# Mutating an antibody Fv against a bacterial DUF4258 protein

Target, a bacterial DUF4258 domain-containing protein (possibly one domain of it): MGSPEYVLTQHAREVLEKRGIPLEWIERALAFPETVEKDRVDPSLEHRLVRIPERGKVLRVVVNPKPHPMRVVTVFLDQRVVL

Starting antibody Fv: VH: QVQLVQSGAEVKKPGSSVKVSCKASGGTFSKYLISWVRQAPGQGLEWMGWIIASHGSINYAQKFQGRVIITADESSNTAYMELNSLKSEDTAVYYCAKADIKYDDSGYPPSGPALDIWGQGTMVTVSS VL: DIVLTQTPLSLPVSLGDQASISCRSSQSLDDDDGDTGLHWYLQKPGQSPKLLIYKVSNRASGVPDRFSGSGSGTDFTLKISRVEAEDLGVYFCSQTVGIARYTFGAGTKLELK

Here is the predicted structure of the unmutated complex.
Amino acid sequence: MGSPEYVLTQHAREVLEKRGIPLEWIERALAFPETVEKDRVDPSLEHRLVRIPERGKVLRVVVNPKPHPMRVVTVFLDQRVVL
Amino acid sequence: QVQLVQSGAEVKKPGSSVKVSCKASGGTFSKYLISWVRQAPGQGLEWMGWIIASHGSINYAQKFQGRVIITADESSNTAYMELNSLKSEDTAVYYCAKADIKYDDSGYPPSGPALDIWGQGTMVTVSS
Amino acid sequence: DIVLTQTPLSLPVSLGDQASISCRSSQSLDDDDGDTGLHWYLQKPGQSPKLLIYKVSNRASGVPDRFSGSGSGTDFTLKISRVEAEDLGVYFCSQTVGIARYTFGAGTKLELK
Repeated sequence: MGSPEYVLTQHAREVLEKRGIPLEWIERALAFPETVEKDRVDPSLEHRLVRIPERGKVLRVVVNPKPHPMRVVTVFLDQRVVL
Repeated sequence: QVQLVQSGAEVKKPGSSVKVSCKASGGTFSKYLISWVRQAPGQGLEWMGWIIASHGSINYAQKFQGRVIITADESSNTAYMELNSLKSEDTAVYYCAKADIKYDDSGYPPSGPALDIWGQGTMVTVSS
Repeated sequence: DIVLTQTPLSLPVSLGDQASISCRSSQSLDDDDGDTGLHWYLQKPGQSPKLLIYKVSNRASGVPDRFSGSGSGTDFTLKISRVEAEDLGVYFCSQTVGIARYTFGAGTKLELK
């Protein structure tokens, strides 16, 4: 039971369904990110990155960690990143 | 059609606080950056801060840091700006204005969006 | 913070004149993606500001083609090819580069001679 509490924005829900991203991958990134980066535009946001072995790619979860529950703003598989 | 409707004019004493509301209609509030900009009589425009309610994000201009509180209520599509410790120099028209938050294909919010819709303004007068 | 300097501060014209307004920034507004957050607003007497031009050269909806914007780096220009009475008012440039902070120029008052 180590999963952090989170909610998805409307945008995040839409892209999660469109891109076929299971909630499990998001929860993995929120709980055990391999890398955390600061967002370049909105200083309240951070990017939590995790490898997805099932796809051979990196998942990037854009989150505001300050509110409770945390707000997941968007998610995508980022081809530009090697971990 | 998107509209921003602000609360009415206020007259305040020095040292008090004011809270101005900005209600959005005709669009998707969760997609908005709401910015607050003021204009003293005969002067230019001065940015105060913004809120992105769907992100839970707030950013203040350094001049107003510690005196301004910007909030939003998504359920009522309303943003608020509260300015504390009012001085006569705070006499101004206070505007809310919005920009759309659009995500690129990588999922980042855009940088540099323009304020495309403005509220009608709220005159706040601070006098003894 | 980025400072925007507008010139002139007052621009008297006759109807039908071409008008040109300059906005100079203290730092380059070009970002790594080529996305330049330099915008122009018009505030007519007694009204709220309205967006005219966004991202240097894009006209907002309903803005006539006599308005054009250009520039890059630190130097930007708004041109009105033939001034009409409805164009009178105060023009502000604005920027939103960096940490998504908004800055405004001091304004240029376009007025009849």

The target site centers on strand residues H47, R60, V62, N64, R71, V73, T74 and F76. Around them lie the helical H11 and R19 and loops that include D39 to L45 and D78 to V81.

Nothing here is measured in a laboratory: all structures and effects are computed. Numbering is sequential along each chain, and each step is compared with the parent, the best design up to that point. The starting Fv has no reliably predicted pose, so its contacts are unknown.

## Side chains of CDR-H3 and CDR-H2

Step 1, VH Y103R, trades an aromatic ring in CDR-H3 for a flexible, positive side chain. The variant is predicted to underperform the parent. Its pose is also uncertain, so no contact explains the result.

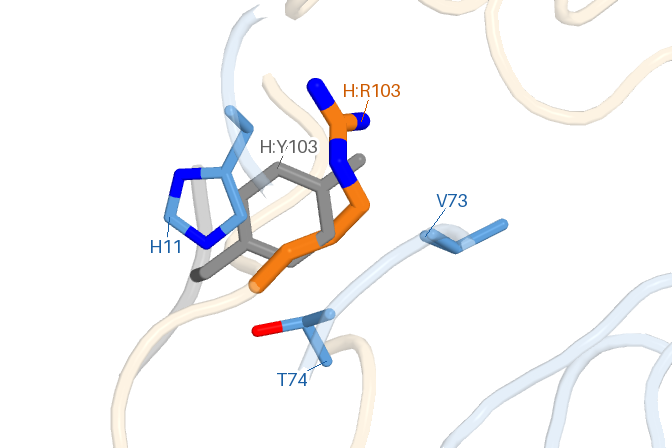
VH Y103R near target H11, V73 and T74, with the old side chain gray, the new one orange and target residues blue. Only one of the repeated predictions is pictured each time, with dashes for its possible hydrogen bonds; the text counts only contacts that most of the models share.

Step 2, VH Y103R/G107K, adds a second positive charge to that loop. Modeling suggests that the binder loses affinity. The pose remains unresolved, and the lysine's own effect cannot be separated.

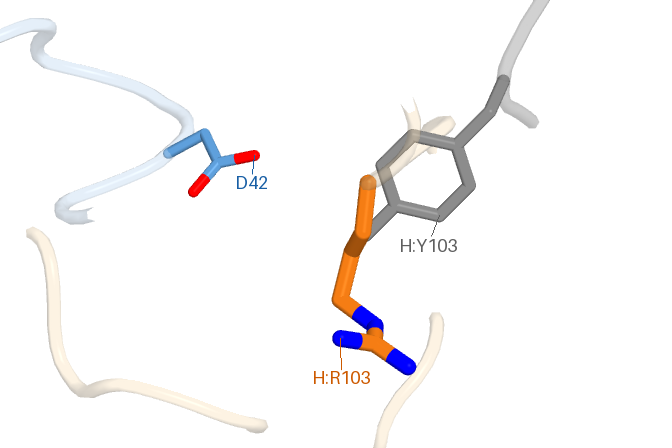
VH Y103R near target D42, with the old binder laid onto the new pose.

Step 3, VH I58W/Y103R, pairs the arginine with a bulky ring in CDR-H2. This variant is predicted to bind less avidly, again without a settled pose. Neither companion mutation offsets Y103R in the predictions.

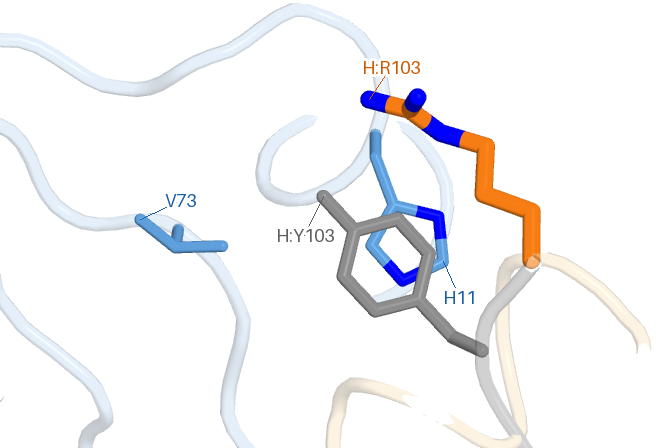
VH Y103R near target H11 and V73.

Step 4, VH I52R/Y108D, replaces a hydrophobic residue in CDR-H2 and an aromatic one in CDR-H3 with charges. With both, the complex is expected to be less stable. No dependable pose shows which mutation is responsible.

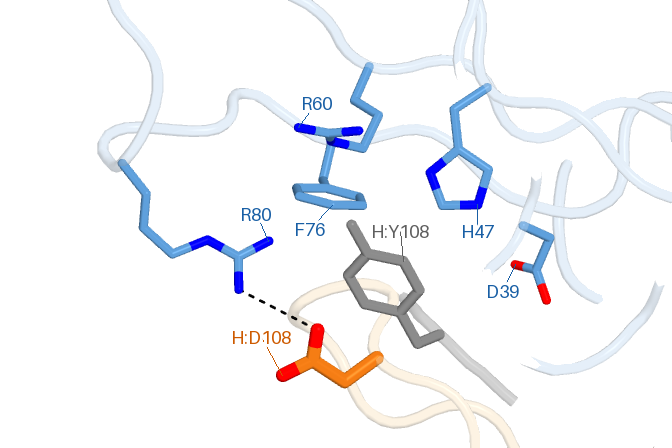
VH Y108D near target D39, H47, R60, F76 and R80.

Step 5, VH W50P/Y108R, removes an aromatic side chain from each of these loops. Its predicted effect is to reduce binding, and the pose stays uncertain. Both charges at VH 108 fare poorly, perhaps because the ring matters, although neither is tested alone.

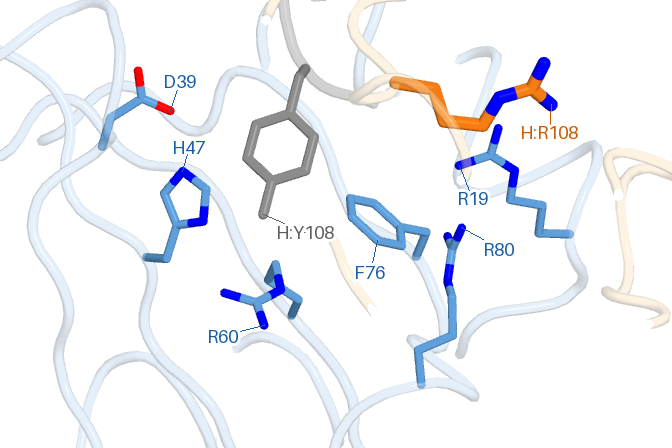
VH Y108R near target R19, D39, H47, R60, F76 and R80.

Step 6, VH S54R, puts a long, charged side chain at a small polar position in CDR-H2. In the model, the binder falls short of the parent, with no reliable contacts to say why. The starting Fv remains the parent.

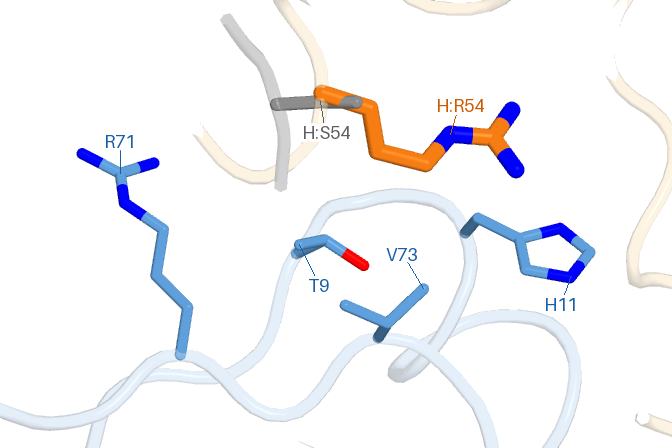
VH S54R near target T9, H11, R71 and V73.

## CDR-H3 and the target strands

Step 7, VH P110G, exchanges the second of two consecutive prolines for glycine. Modeling suggests that the binder gains affinity, and it becomes the parent. A credible pose now emerges, in which VH G110 only grazes target V41. The benefit probably comes from backbone freedom that lets neighboring residues settle onto the target.

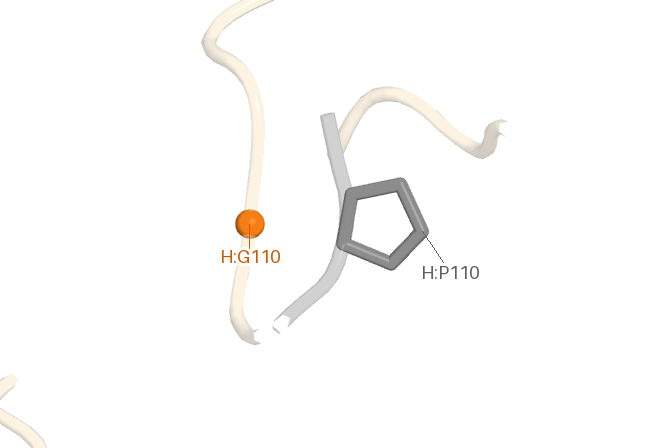
VH P110G, with no target residue close enough to draw.

Step 8 is VH S30G/Y103G. In the parent, VH S30 in CDR-H1 brushes target Q10, while VH Y103 rests against target H11, V73 and T74. The variant is expected to bind far less avidly, and its pose is no longer reliable. Loss of the ring's broad packing surface is the likelier cause, consistent with the Y103R results, but S30G may contribute.

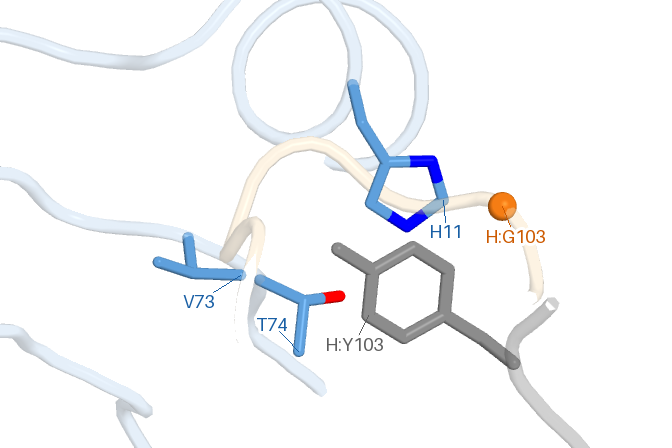
VH Y103G near target H11, V73 and T74, with the variant laid onto the parent's pose.

## CDR-H2 and the flanks of CDR-H3

Step 9, VH G56A, adds a methyl group to a CDR-H2 residue that makes a backbone hydrogen bond with target N64. The computed complex is more stable, and the mutation is kept. Alanine preserves the bond and also packs against target R71, so it plausibly adds contact without crowding the backbone.

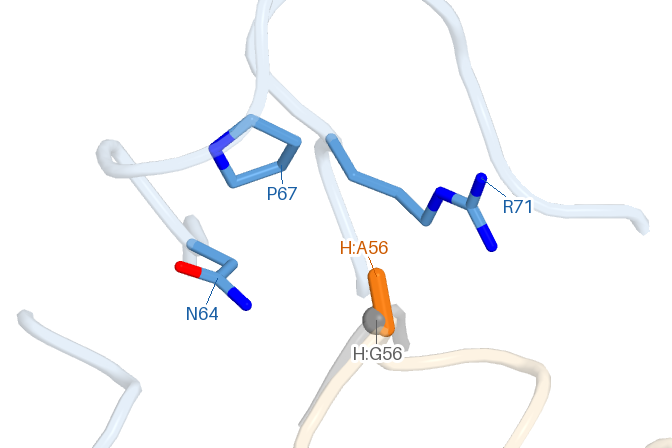
VH G56A near target N64, P67 and R71.

Step 10, VH G112W, places a large ring at a CDR-H3 position with no consistent target contact. The predicted effect is to improve binding, and this variant becomes the parent. The tryptophan makes no consistent contact at this stage either, leaving the gain unexplained.

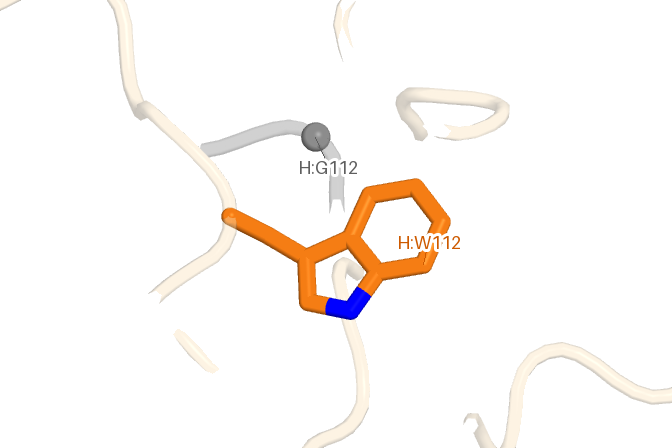
VH G112W, with no target residue close enough to draw.

Step 11 is VH H55K/G107N. VH H55 makes a backbone hydrogen bond with target N64 and lies against target V73, while VH G107 lightly touches target T74 and F76. The variant is predicted to underperform the parent by a wide margin, and the pose becomes uncertain. Lysine may pack less well than histidine, or asparagine may crowd the strand; the pair cannot distinguish these causes.

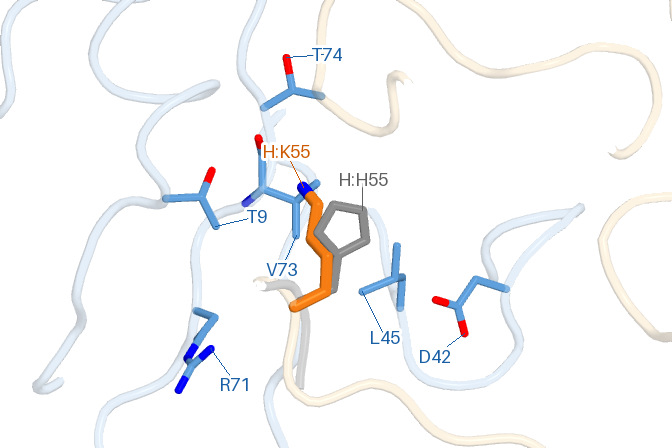
VH H55K near target T9, D42, L45, R71, V73 and T74, with the variant laid onto the parent's pose.

## The periphery of the interface

Step 12, VH F29L/L33V, shrinks two hydrophobic CDR-H1 residues, neither in regular contact with the target. Modeling suggests a gain in affinity, and both mutations carry forward. The new residues also lack steady contacts, but VH Y108 gains a hydrogen bond to target R60 and packing against target R60 and F76. Meanwhile, VL D33 loses its salt bridge with target R40. The pair may act indirectly by letting CDR-H3 seat differently.

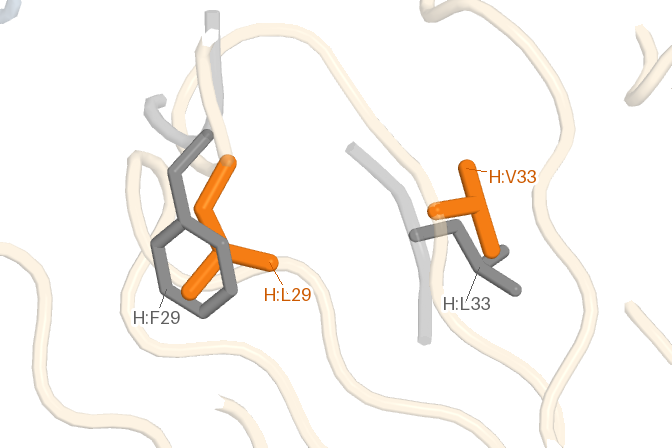
VH F29L/L33V, with no target residue close enough to draw.

Step 13, VH I58T, makes a CDR-H2 residue that skims target S44 smaller and more polar. The variant is expected to bind less avidly than the parent. Threonine keeps that faint contact, and VH D105 gains a backbone hydrogen bond with target R19. However, VH Y108 loses its bond and packing with target R60, and VH P109 leaves target V62. Isoleucine may help maintain the fit of the neighboring loop.

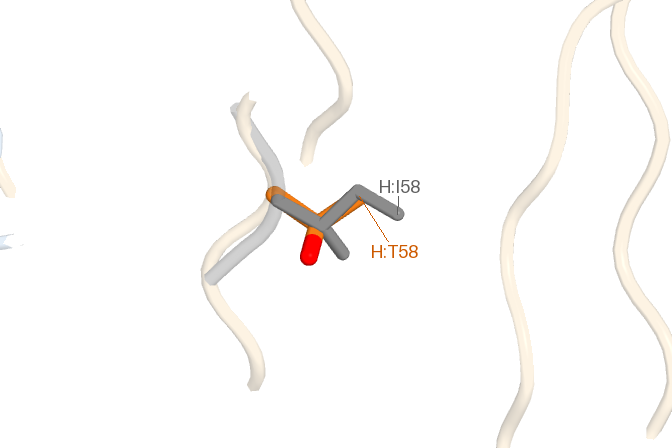
VH I58T, with no target residue close enough to draw.

Step 14, VH I101T, makes the same exchange in CDR-H3, at a residue with no persistent target contact. The complex is expected to be much less stable. Threonine makes no such contact either, and although VH D105 gains a salt bridge with target R19, VH Y103, Y108 and P109 lose their packing on target H11, D78 and V62, respectively. Isoleucine probably supports the loop's shape from within.

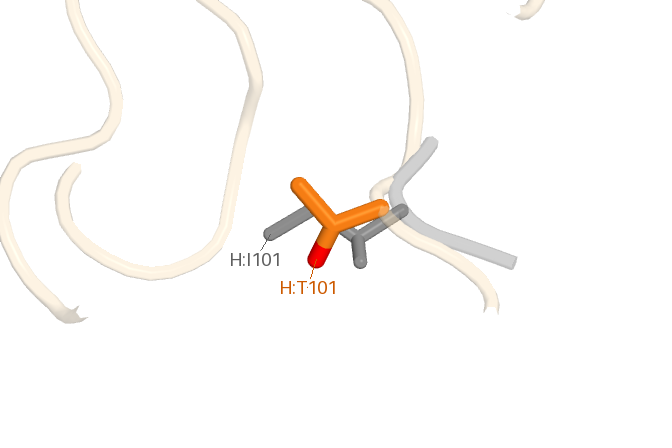
VH I101T, with no target residue close enough to draw.

Step 15, VH D100E, lengthens an acidic CDR-H3 residue that has no steady hold on the target. The predicted effect is to reduce binding. Glutamate adds no contact, while VH Y108 loses target H47 and VH P109 loses target V62 and T74. Even one extra methylene appears able to shift the loop.

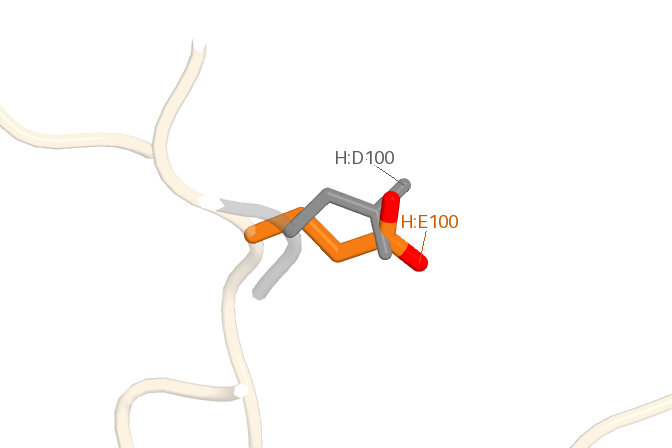
VH D100E, with no target residue close enough to draw.

## What the target favors

The best design comes from step 12 and carries VH F29L/L33V/G56A/P110G/G112W. It has a confidently modeled interface and is predicted to bind far better than the starting Fv.

Best design: VH: QVQLVQSGAEVKKPGSSVKVSCKASGGTLSKYVISWVRQAPGQGLEWMGWIIASHASINYAQKFQGRVIITADESSNTAYMELNSLKSEDTAVYYCAKADIKYDDSGYPGSWPALDIWGQGTMVTVSS VL: DIVLTQTPLSLPVSLGDQASISCRSSQSLDDDDGDTGLHWYLQKPGQSPKLLIYKVSNRASGVPDRFSGSGSGTDFTLKISRVEAEDLGVYFCSQTVGIARYTFGAGTKLELK

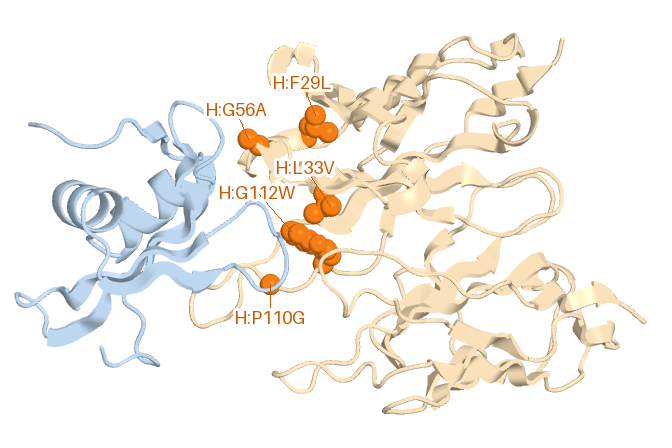
The final complex, with the target pale blue, the binder pale orange and side chains that differ from the start as orange spheres.

The predictions favor two aromatic anchors in CDR-H3. VH Y103 covers target H11, V73 and T74, while VH Y108 packs against target H47, R60, F76 and D78 and hydrogen-bonds to R60 and D78. Nearby, VH P109 lies on target V62 and T74, and VH S106 hydrogen-bonds to target R80.

CDR-H2 contributes backbone hydrogen bonds, from VH A53 and S54 to target R71 and from VH H55 and A56 to target N64. Compact side chains appear to suit this stretch, with the histidine ring against target V73. On the target's loop, D42 meets VH W50 and S57, V41 packs against VH W112 and VL A100, and R40 forms a salt bridge with VL D32.

Behind these contacts, the predictions favor glycine at VH 110, the smaller hydrophobic pair at VH 29 and 33, isoleucine at VH 58 and 101, and aspartate at VH 100. They argue against replacing either anchoring tyrosine, adding positive charge at VH 54 or 55, or trading CDR-H3 packing for polar contacts with target R19, although the evidence at VH 55 and 108 comes only from paired mutations.